Scientist: The target is an addiction module antidote protein of the HigA family, from a Nitrospirota bacterium: MVTIGHLLEHPGVILKEEFMEPLGISQSRLAREIGVSFVRINEIVRRKRGFTPDTAIRVAKYFGNTPQFWLHWQSNYDLQKTLSAHKKEYRRIPSLDHAVGQ

The starting antibody Fv, with heavy (HC) and light (LC) chains each numbered sequentially, is: VH: QVQLVQSGAEVKKPGASVKVSCRASGYTSRAAANSWVRQAPGQGLEWMGWIYALPGFLDYSQKLQGRVTMTTDTSTNTVYMELRTLQSDDTAVYYCAREDLVVGPGGGPGHLHVWGQGTTVTVSS VL: DVVMTQSPLSLPVTLGQPASISCRSSQSLDDFLGYTALNWFQQGPGQSPRRLIYKASNRASGVPDRFSGSGSGTDFTLKISRVEAEDVGVYYCMQNRYSPSTFGGGTKVEIK

Computed backbone of the complex, before any changes:
Amino acid sequence: MVTIGHLLEHPGVILKEEFMEPLGISQSRLAREIGVSFVRINEIVRRKRGFTPDTAIRVAKYFGNTPQFWLHWQSNYDLQKTLSAHKKEYRRIPSLDHAVGQ
Amino acid sequence: QVQLVQSGAEVKKPGASVKVSCRASGYTSRAAANSWVRQAPGQGLEWMGWIYALPGFLDYSQKLQGRVTMTTDTSTNTVYMELRTLQSDDTAVYYCAREDLVVGPGGGPGHLHVWGQGTTVTVSS
Amino acid sequence: DVVMTQSPLSLPVTLGQPASISCRSSQSLDDFLGYTALNWFQQGPGQSPRRLIYKASNRASGVPDRFSGSGSGTDFTLKISRVEAEDVGVYYCMQNRYSPSTFGGGTKVEIK
């Protein structure tokens, strides 16, 4: 199964480091070309704002990948972060099979 | 220039497992996707599944669900494919393929930019 | 699953002449964003596959311009304008719009 040794990087960092920087695309250029505010892009790359479906669609259209790539990255980042922060609490939740038998 | 180097050939008996490694040399993206494709002797290509290098997104062919596990080790730039409960019709050359940027629509990575050399797995009684 | 049908299955060609391979999908490979999820690969004798075309018509890096892809929806074509000896092998189309990704049955190109 998947190795979960480290928290995923925020998708905004992936956008900046794996897409924008290699292609020479500035935050202001990206914001202008996909029709969103500079603040939205800036907060995403600074890990302050997540990808919404709207942002995922716009960014995917621009770079030629899929909205699903960005949304899956975002949801897995959030899931891993949440699991890591509350592990003991989640381990106490019974599974239906165990709850029924006891 | 990314190259993919796979582990060596394996001979297995029915019921056994095989774990094939695929190591990327050179620079690779944290957004890379790795796919596994197999080719039975004299046959065409069959997609087995894909896995992203970091986030653990994966999808397996439904035909192989329950028997296949794909994992990554980002510290060594290596992906693994383990196929369990081998049968004779699992005899094939197993290829890994890698894509550093996911481009295009669909259910997963499909550009398969770089291919490994293949790993022959023979399953015989 | 999306069925990918290639024709012909075998294509003997004369060096320097054009070659054309057809691929048809059981469902449209065009998406809402305007991309077409159709790829072409070539597998030379005894070799790993290599990518030729992605998004129906985009040549991969290092692929000679004698190769071209075209088509949309369900009908796709790979053309080789002038076949060279190194072009022998089996050509596969593949869709990556729907899970599972599926390949065509292959077209064997050989020099007659």

Colleague: Every structure and binding outcome here is predicted from a modeled interface, not measured.

Scientist: The first mutant has HC Tyr52Val, Leu54Phe, Leu101Phe and Val103Asp. Tyr52 rests on target Phe69, Leu101 on Phe19, and Leu54 grazes Leu8 and Trp73. Are these worth keeping?

Colleague: No, predicted binding declines, and no reliable pose emerges. Valine may be too short to reach target Phe69, but any substitution could be responsible.

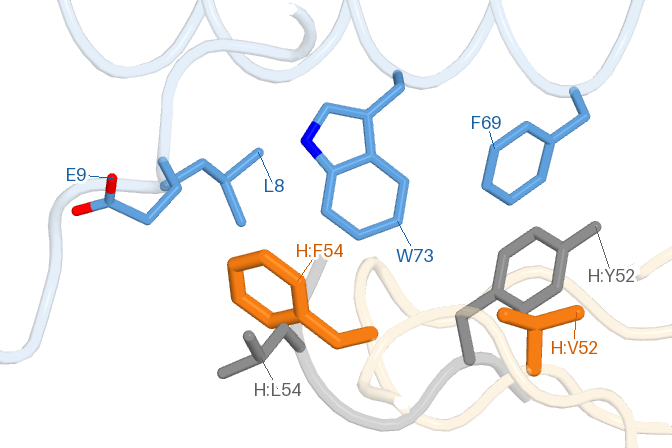
HC Leu54Phe and Tyr52Val near target Leu8, Phe69 and Trp73, with old side chains gray, new ones orange and target residues blue. Only one of the repeated predictions is pictured each time, with dashes for its possible hydrogen bonds; the text goes by what most predictions agree on, which may be fewer bonds.

Scientist: Next come HC Arg30Tyr, Pro55Leu, Leu101Trp and Gly104Glu. Arg30, in CDR-H1, forms salt bridges with target Glu17 and Glu18, while Pro55 touches Leu8 and Trp73. Could this cost some grip?

Colleague: Yes, the modeled grip loosens, leaving the placement uncertain. Tyrosine cannot offer those helical glutamates a positive charge, which probably contributes.

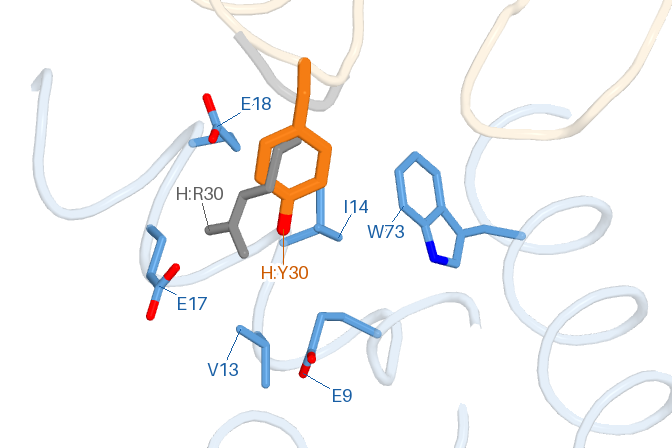
HC Arg30Tyr beside target Ile14, Glu17 and Glu18.

Scientist: What about HC His111Phe with LC Leu33Ile and Tyr35Phe? In CDR-L1, Leu33 and Tyr35 hydrogen-bond to target Lys61, and Leu33 also touches Pro67. Does this outperform the starting template?

Colleague: Yes, it is predicted to, and it becomes the template. The pose shifts, LC Ile33 preserves leucine's contacts, and Phe35 trades its hydrogen bond for packing against target Lys61 and Gly64. The hydroxyl looks dispensable, though the credit cannot be divided.

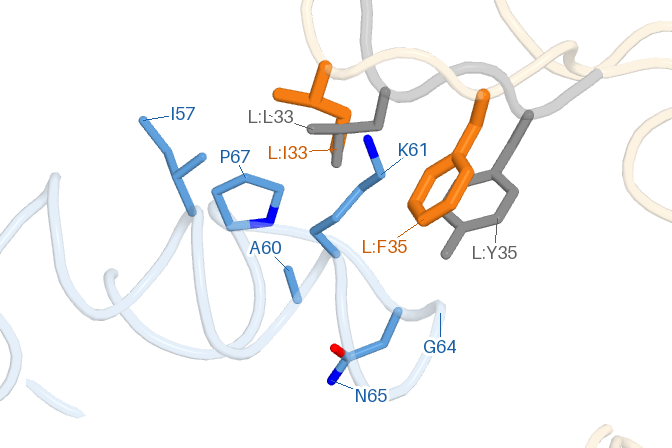
LC Leu33Ile and Tyr35Phe around target Lys61, Gly64 and Pro67.

Scientist: Now HC Asn34Asp, Leu54Tyr and Val103Pro. Leu54, in CDR-H2, lies against target Leu8 and Trp73, and Val103, in CDR-H3, against Leu23. Would these be worth adopting?

Colleague: Yes, predicted binding improves greatly, so all are carried forward. HC Tyr54 retains the packing and adds target His6, with hydrogen bonds to His6 and the Glu9 backbone. HC Pro103 covers target Pro22 as well as Leu23, while HC Asp34 makes no lasting contact. Broader coverage by both loops is a plausible reason.

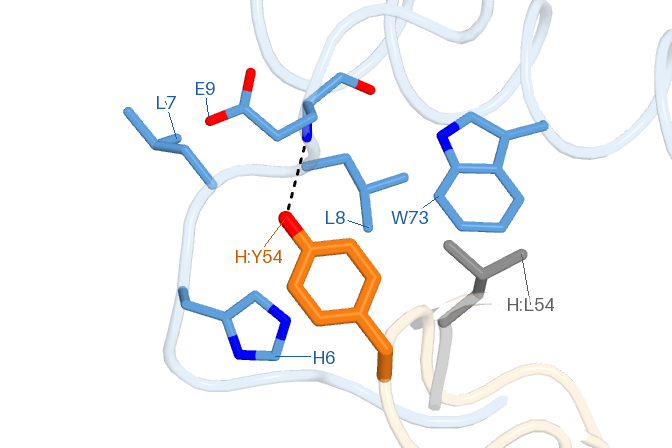
HC Leu54Tyr among target His6, Leu8, Glu9 and Trp73.

Scientist: Take HC Arg30Asn, Tyr54Ile and Gly56Ala with LC Phe35Trp. Arg30 holds target Glu17 and Glu18, Tyr54 spans His6 to Trp73, Gly56 brushes Val2, and Phe35 meets Lys61. Might the grip suffer?

Colleague: Yes, it loosens sharply in the prediction, with no dependable pose. Removing both the charge and the tyrosine ring may strip too much from the interface.

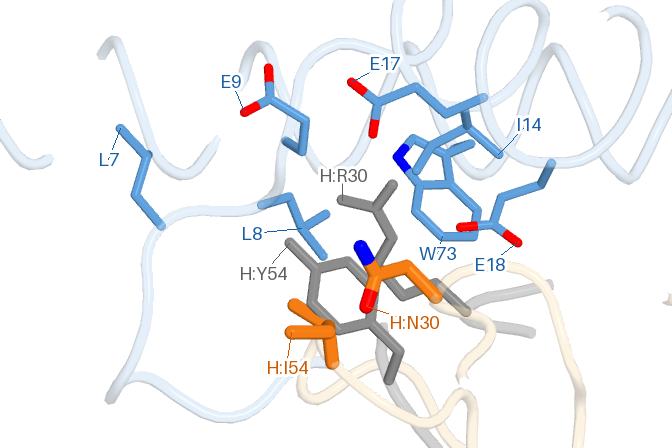
HC Tyr54Ile and Arg30Asn near target Leu8, Glu17, Glu18 and Trp73.

Scientist: How about HC Pro55Ile and Leu58Thr with LC Tyr98His? Pro55 sits on target Trp73 and Leu58 on Val2. Does this beat the template?

Colleague: No, it is predicted to fall far short. HC Ile55 reaches target Leu8 and Trp73, but HC Thr58 lets go of Val2, Tyr54 loses its bond to Glu9, and Phe57 leaves Trp73. Those losses may outweigh the new packing.

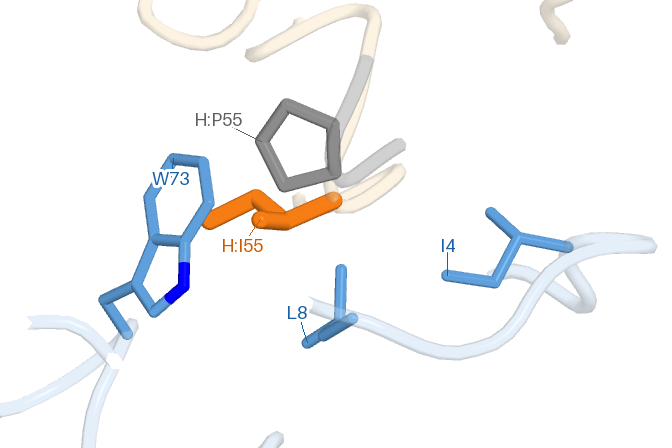
HC Pro55Ile beside target Ile4, Leu8 and Trp73.

Scientist: Then HC Pro109Trp with LC Phe32Val and Lys55Asn. Pro109 touches target Phe63, Phe32 skims Ile57, and Lys55, in CDR-L2, hydrogen-bonds to the Gly64 backbone. Worth keeping?

Colleague: No, computed binding declines steeply and the pose is unresolved. Tryptophan might crowd CDR-H3, and asparagine may be too short to replace lysine.

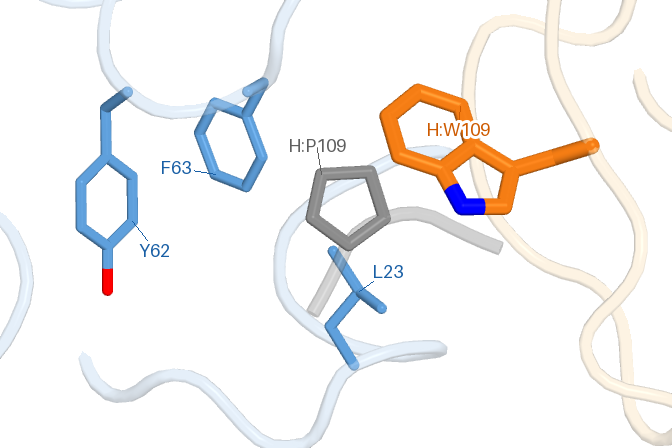
HC Pro109Trp near target Leu23, Tyr62 and Phe63.

Scientist: Consider HC Ala53Pro, Pro55Ile, Phe57Ala and His113Leu. Pro55 contacts target Trp73, and Phe57 lies along the helix at His72, Trp73 and Asn76. Could these weaken the hold?

Colleague: No, the predicted hold tightens, giving a new template. HC Ile55 now covers target Phe69, His72, Trp73 and Asn76, with a backbone hydrogen bond to Asn76, while HC Ala57 touches Met1 and His72. Pro55Ile fared differently alongside Phe57, so shrinking that neighbor may free the space isoleucine needs. HC Pro53 could also reshape the loop.

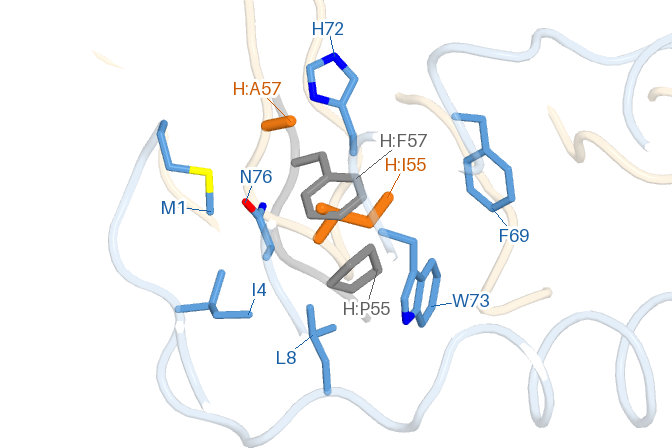
HC Pro55Ile and Phe57Ala against target Met1, Phe69, His72, Trp73 and Asn76.

Scientist: Next, HC Gly56Gln, Ala57Thr and Phe111Leu. Gly56 bonds backbone to backbone with target Val2, Ala57 meets Met1 and His72, and Phe111 now rests on Gly64. Does this outperform the template?

Colleague: No, it underperforms badly in the model. The Val2 bond and Met1 contact disappear, and HC Leu111 only grazes target Gly64. Small residues probably let CDR-H2 lie close to the target's N-terminus.

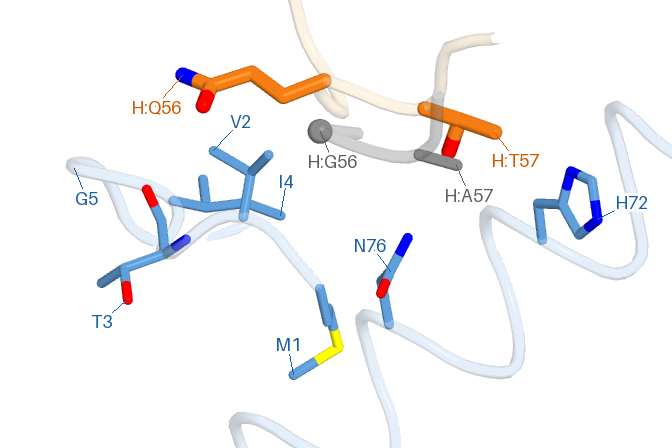
HC Gly56Gln and Ala57Thr near target Met1, Val2 and His72.

Scientist: Suppose we take HC Ser29Val, Tyr52Val, Gly56Asp and Leu101Trp. Ser29 hydrogen-bonds to target Glu18, Gly56 to Val2 and Leu101 to Asn65, while Tyr52 and Leu101 flank Phe69. Would they be worth having?

Colleague: No, predicted binding drops heavily, without a trustworthy pose. Tyr52Val and Leu101Trp each recur in a weaker mutant, suggesting that size matters around target Phe69, but neither is tested alone.

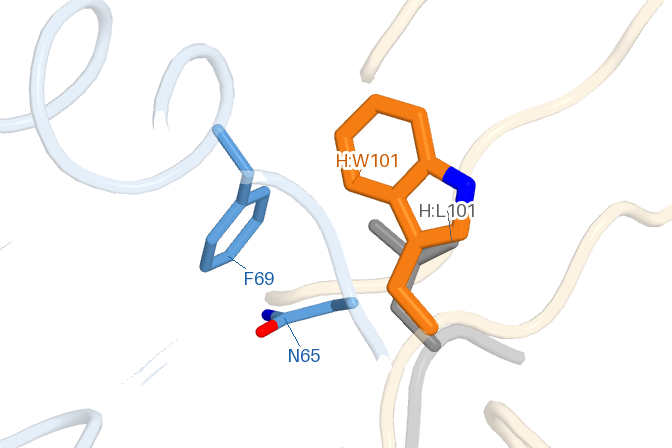
HC Leu101Trp beside target Asn65 and Phe69.

Scientist: What of HC Arg30Lys, Pro103Ile and Gly104Arg with LC Lys55Glu? Arg30 pairs with target Glu9, Glu17 and Glu18, Pro103 touches Phe19, Leu23 and Phe63, and Lys55 bonds to Gly64. Could the grip slip?

Colleague: Yes, the modeled grip loosens greatly. HC Lys30 pairs only with target Glu9, HC Ile103 misses both phenylalanines, and LC Glu55 disengages. Arginine's broad guanidinium group seems to bridge the glutamates better than charge alone can.

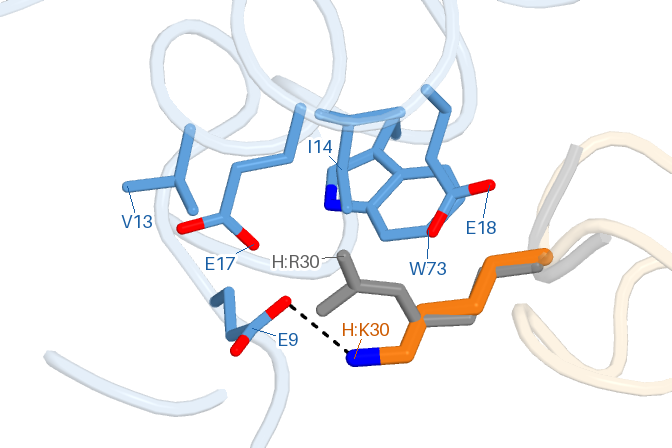
HC Arg30Lys among target Glu9, Glu17, Glu18 and Trp73.

Scientist: Now HC Ile55Thr with LC Phe32Leu and Gly34Tyr. Ile55 covers the target helix from Phe69 to Asn76, while the LC residues lightly touch Ile57, Pro67 and Lys61. Is this better than the template?

Colleague: No, it is predicted to be much weaker. HC Thr55 touches only target Leu8 and Trp73. LC Tyr34 gains a hydrogen bond to target Gln68, but LC Ile33 loses its bond to Lys61. The smaller, polar threonine probably suits that aromatic surface poorly.

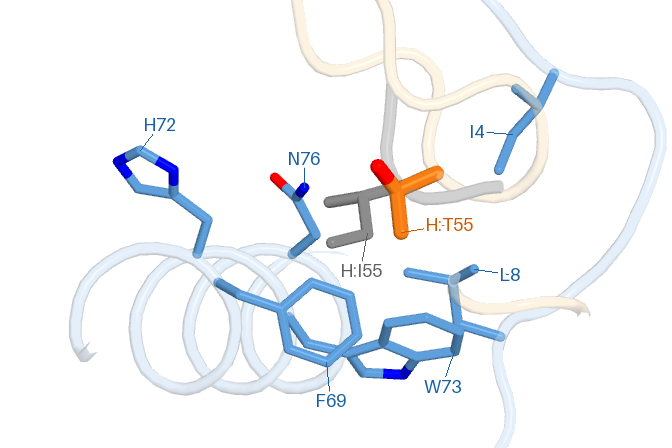
HC Ile55Thr near target Leu8, Phe69, His72, Trp73 and Asn76.

Scientist: Then HC Ala33Gln and Asp100Ser with LC Leu29Val and Ile33Leu. Only Ile33 has steady contact, packing and bonding with target Lys61. Are these worth adopting?

Colleague: Yes, predicted binding improves, and this becomes the template. The restored LC Leu33 keeps target Lys61 and adds Pro67. The others stay off the target and might influence loop shape, so the contacts explain this only partly.

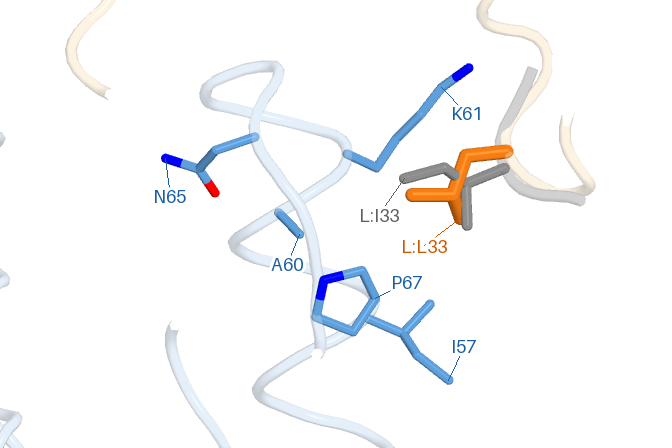
LC Ile33Leu between target Lys61 and Pro67.

Scientist: Take HC Val102Phe with LC Leu33Trp and Phe35Trp. Val102 sits on target Phe19, Leu33 on Lys61 and Pro67, and Phe35 on Lys61 and Gly64. Could these cost grip?

Colleague: Yes, a great deal in the prediction. HC Phe102 leaves target Phe19, and LC Trp33 reaches Ile57 but loses Pro67 and the Lys61 hydrogen bond. LC Trp35 keeps the same partners. The added bulk probably disturbs the fit.

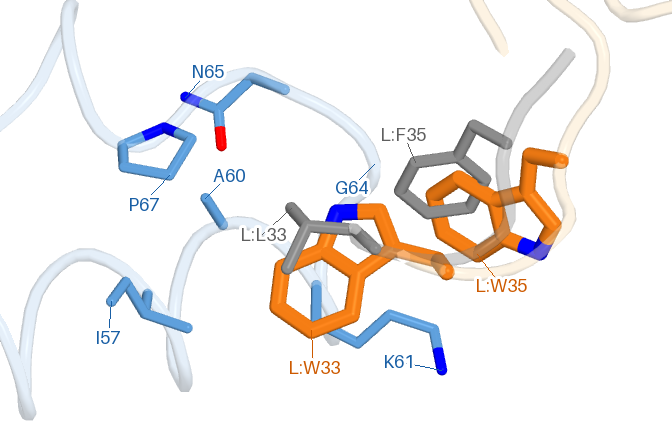
LC Leu33Trp and Phe35Trp around target Ile57, Lys61, Gly64 and Pro67.

Scientist: What about HC Thr28Asn with LC Leu33Glu and Lys55Leu? Thr28 makes no steady contact, Leu33 holds target Lys61 and Pro67, and Lys55 bonds to Gly64. Does this outperform the template?

Colleague: No, predicted binding is far poorer. LC Glu33 touches target Lys61 without forming a salt bridge, and gives up the hydrogen bond and Pro67. LC Leu55 loses contact, plausibly because it lacks lysine's reach and amino group.

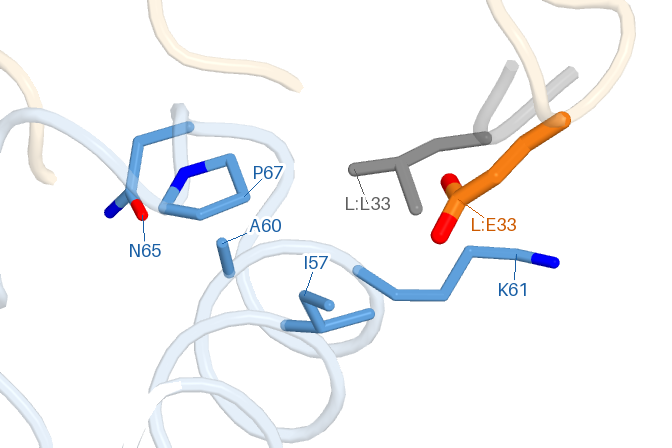
LC Leu33Glu beside target Lys61 and Pro67.

Scientist: Which design comes out best?

Colleague: The template that gained HC Gln33 and Ser100 with LC Val29 and Leu33, predicted to bind far better than the start: VH: QVQLVQSGAEVKKPGASVKVSCRASGYTSRAAQDSWVRQAPGQGLEWMGWIYPYIGALDYSQKLQGRVTMTTDTSTNTVYMELRTLQSDDTAVYYCARESLVPGPGGGPGFLLVWGQGTTVTVSS VL: DVVMTQSPLSLPVTLGQPASISCRSSQSVDDFLGFTALNWFQQGPGQSPRRLIYKASNRASGVPDRFSGSGSGTDFTLKISRVEAEDVGVYYCMQNRYSPSTFGGGTKVEIK

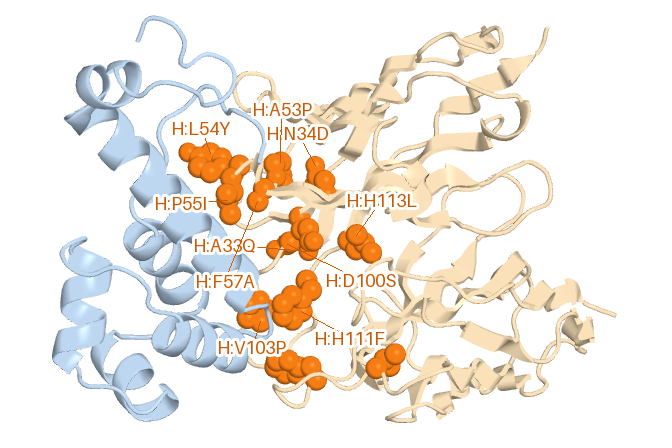
The final complex, with the target pale blue, the binder pale orange and side chains that differ from the start as orange spheres.

Scientist: So what does this target want from a binder?

Colleague: The predictions favor arginine at HC 30, with Ser29 alongside, facing target Glu17 and Glu18. In CDR-H2, they favor tyrosines at 52 and 54 and isoleucine at 55 against the target's Phe69 and Trp73 surface, followed by small Gly56 and Ala57 near its N-terminus. Compact, nonpolar HC Leu101, Val102 and Pro103 suit the target patch of Phe19, Leu23, Phe63 and Phe69. LC Leu33, Phe35 and Lys55 cover target Lys61, Gly64 and Pro67.

They disfavor replacing HC Arg30 or LC Lys55, enlarging HC Gly56, putting polar residues at HC 55 or LC 33, and introducing tryptophan at HC 101 or LC 33 and 35. Every mutant combines substitutions, so each preference remains an inference.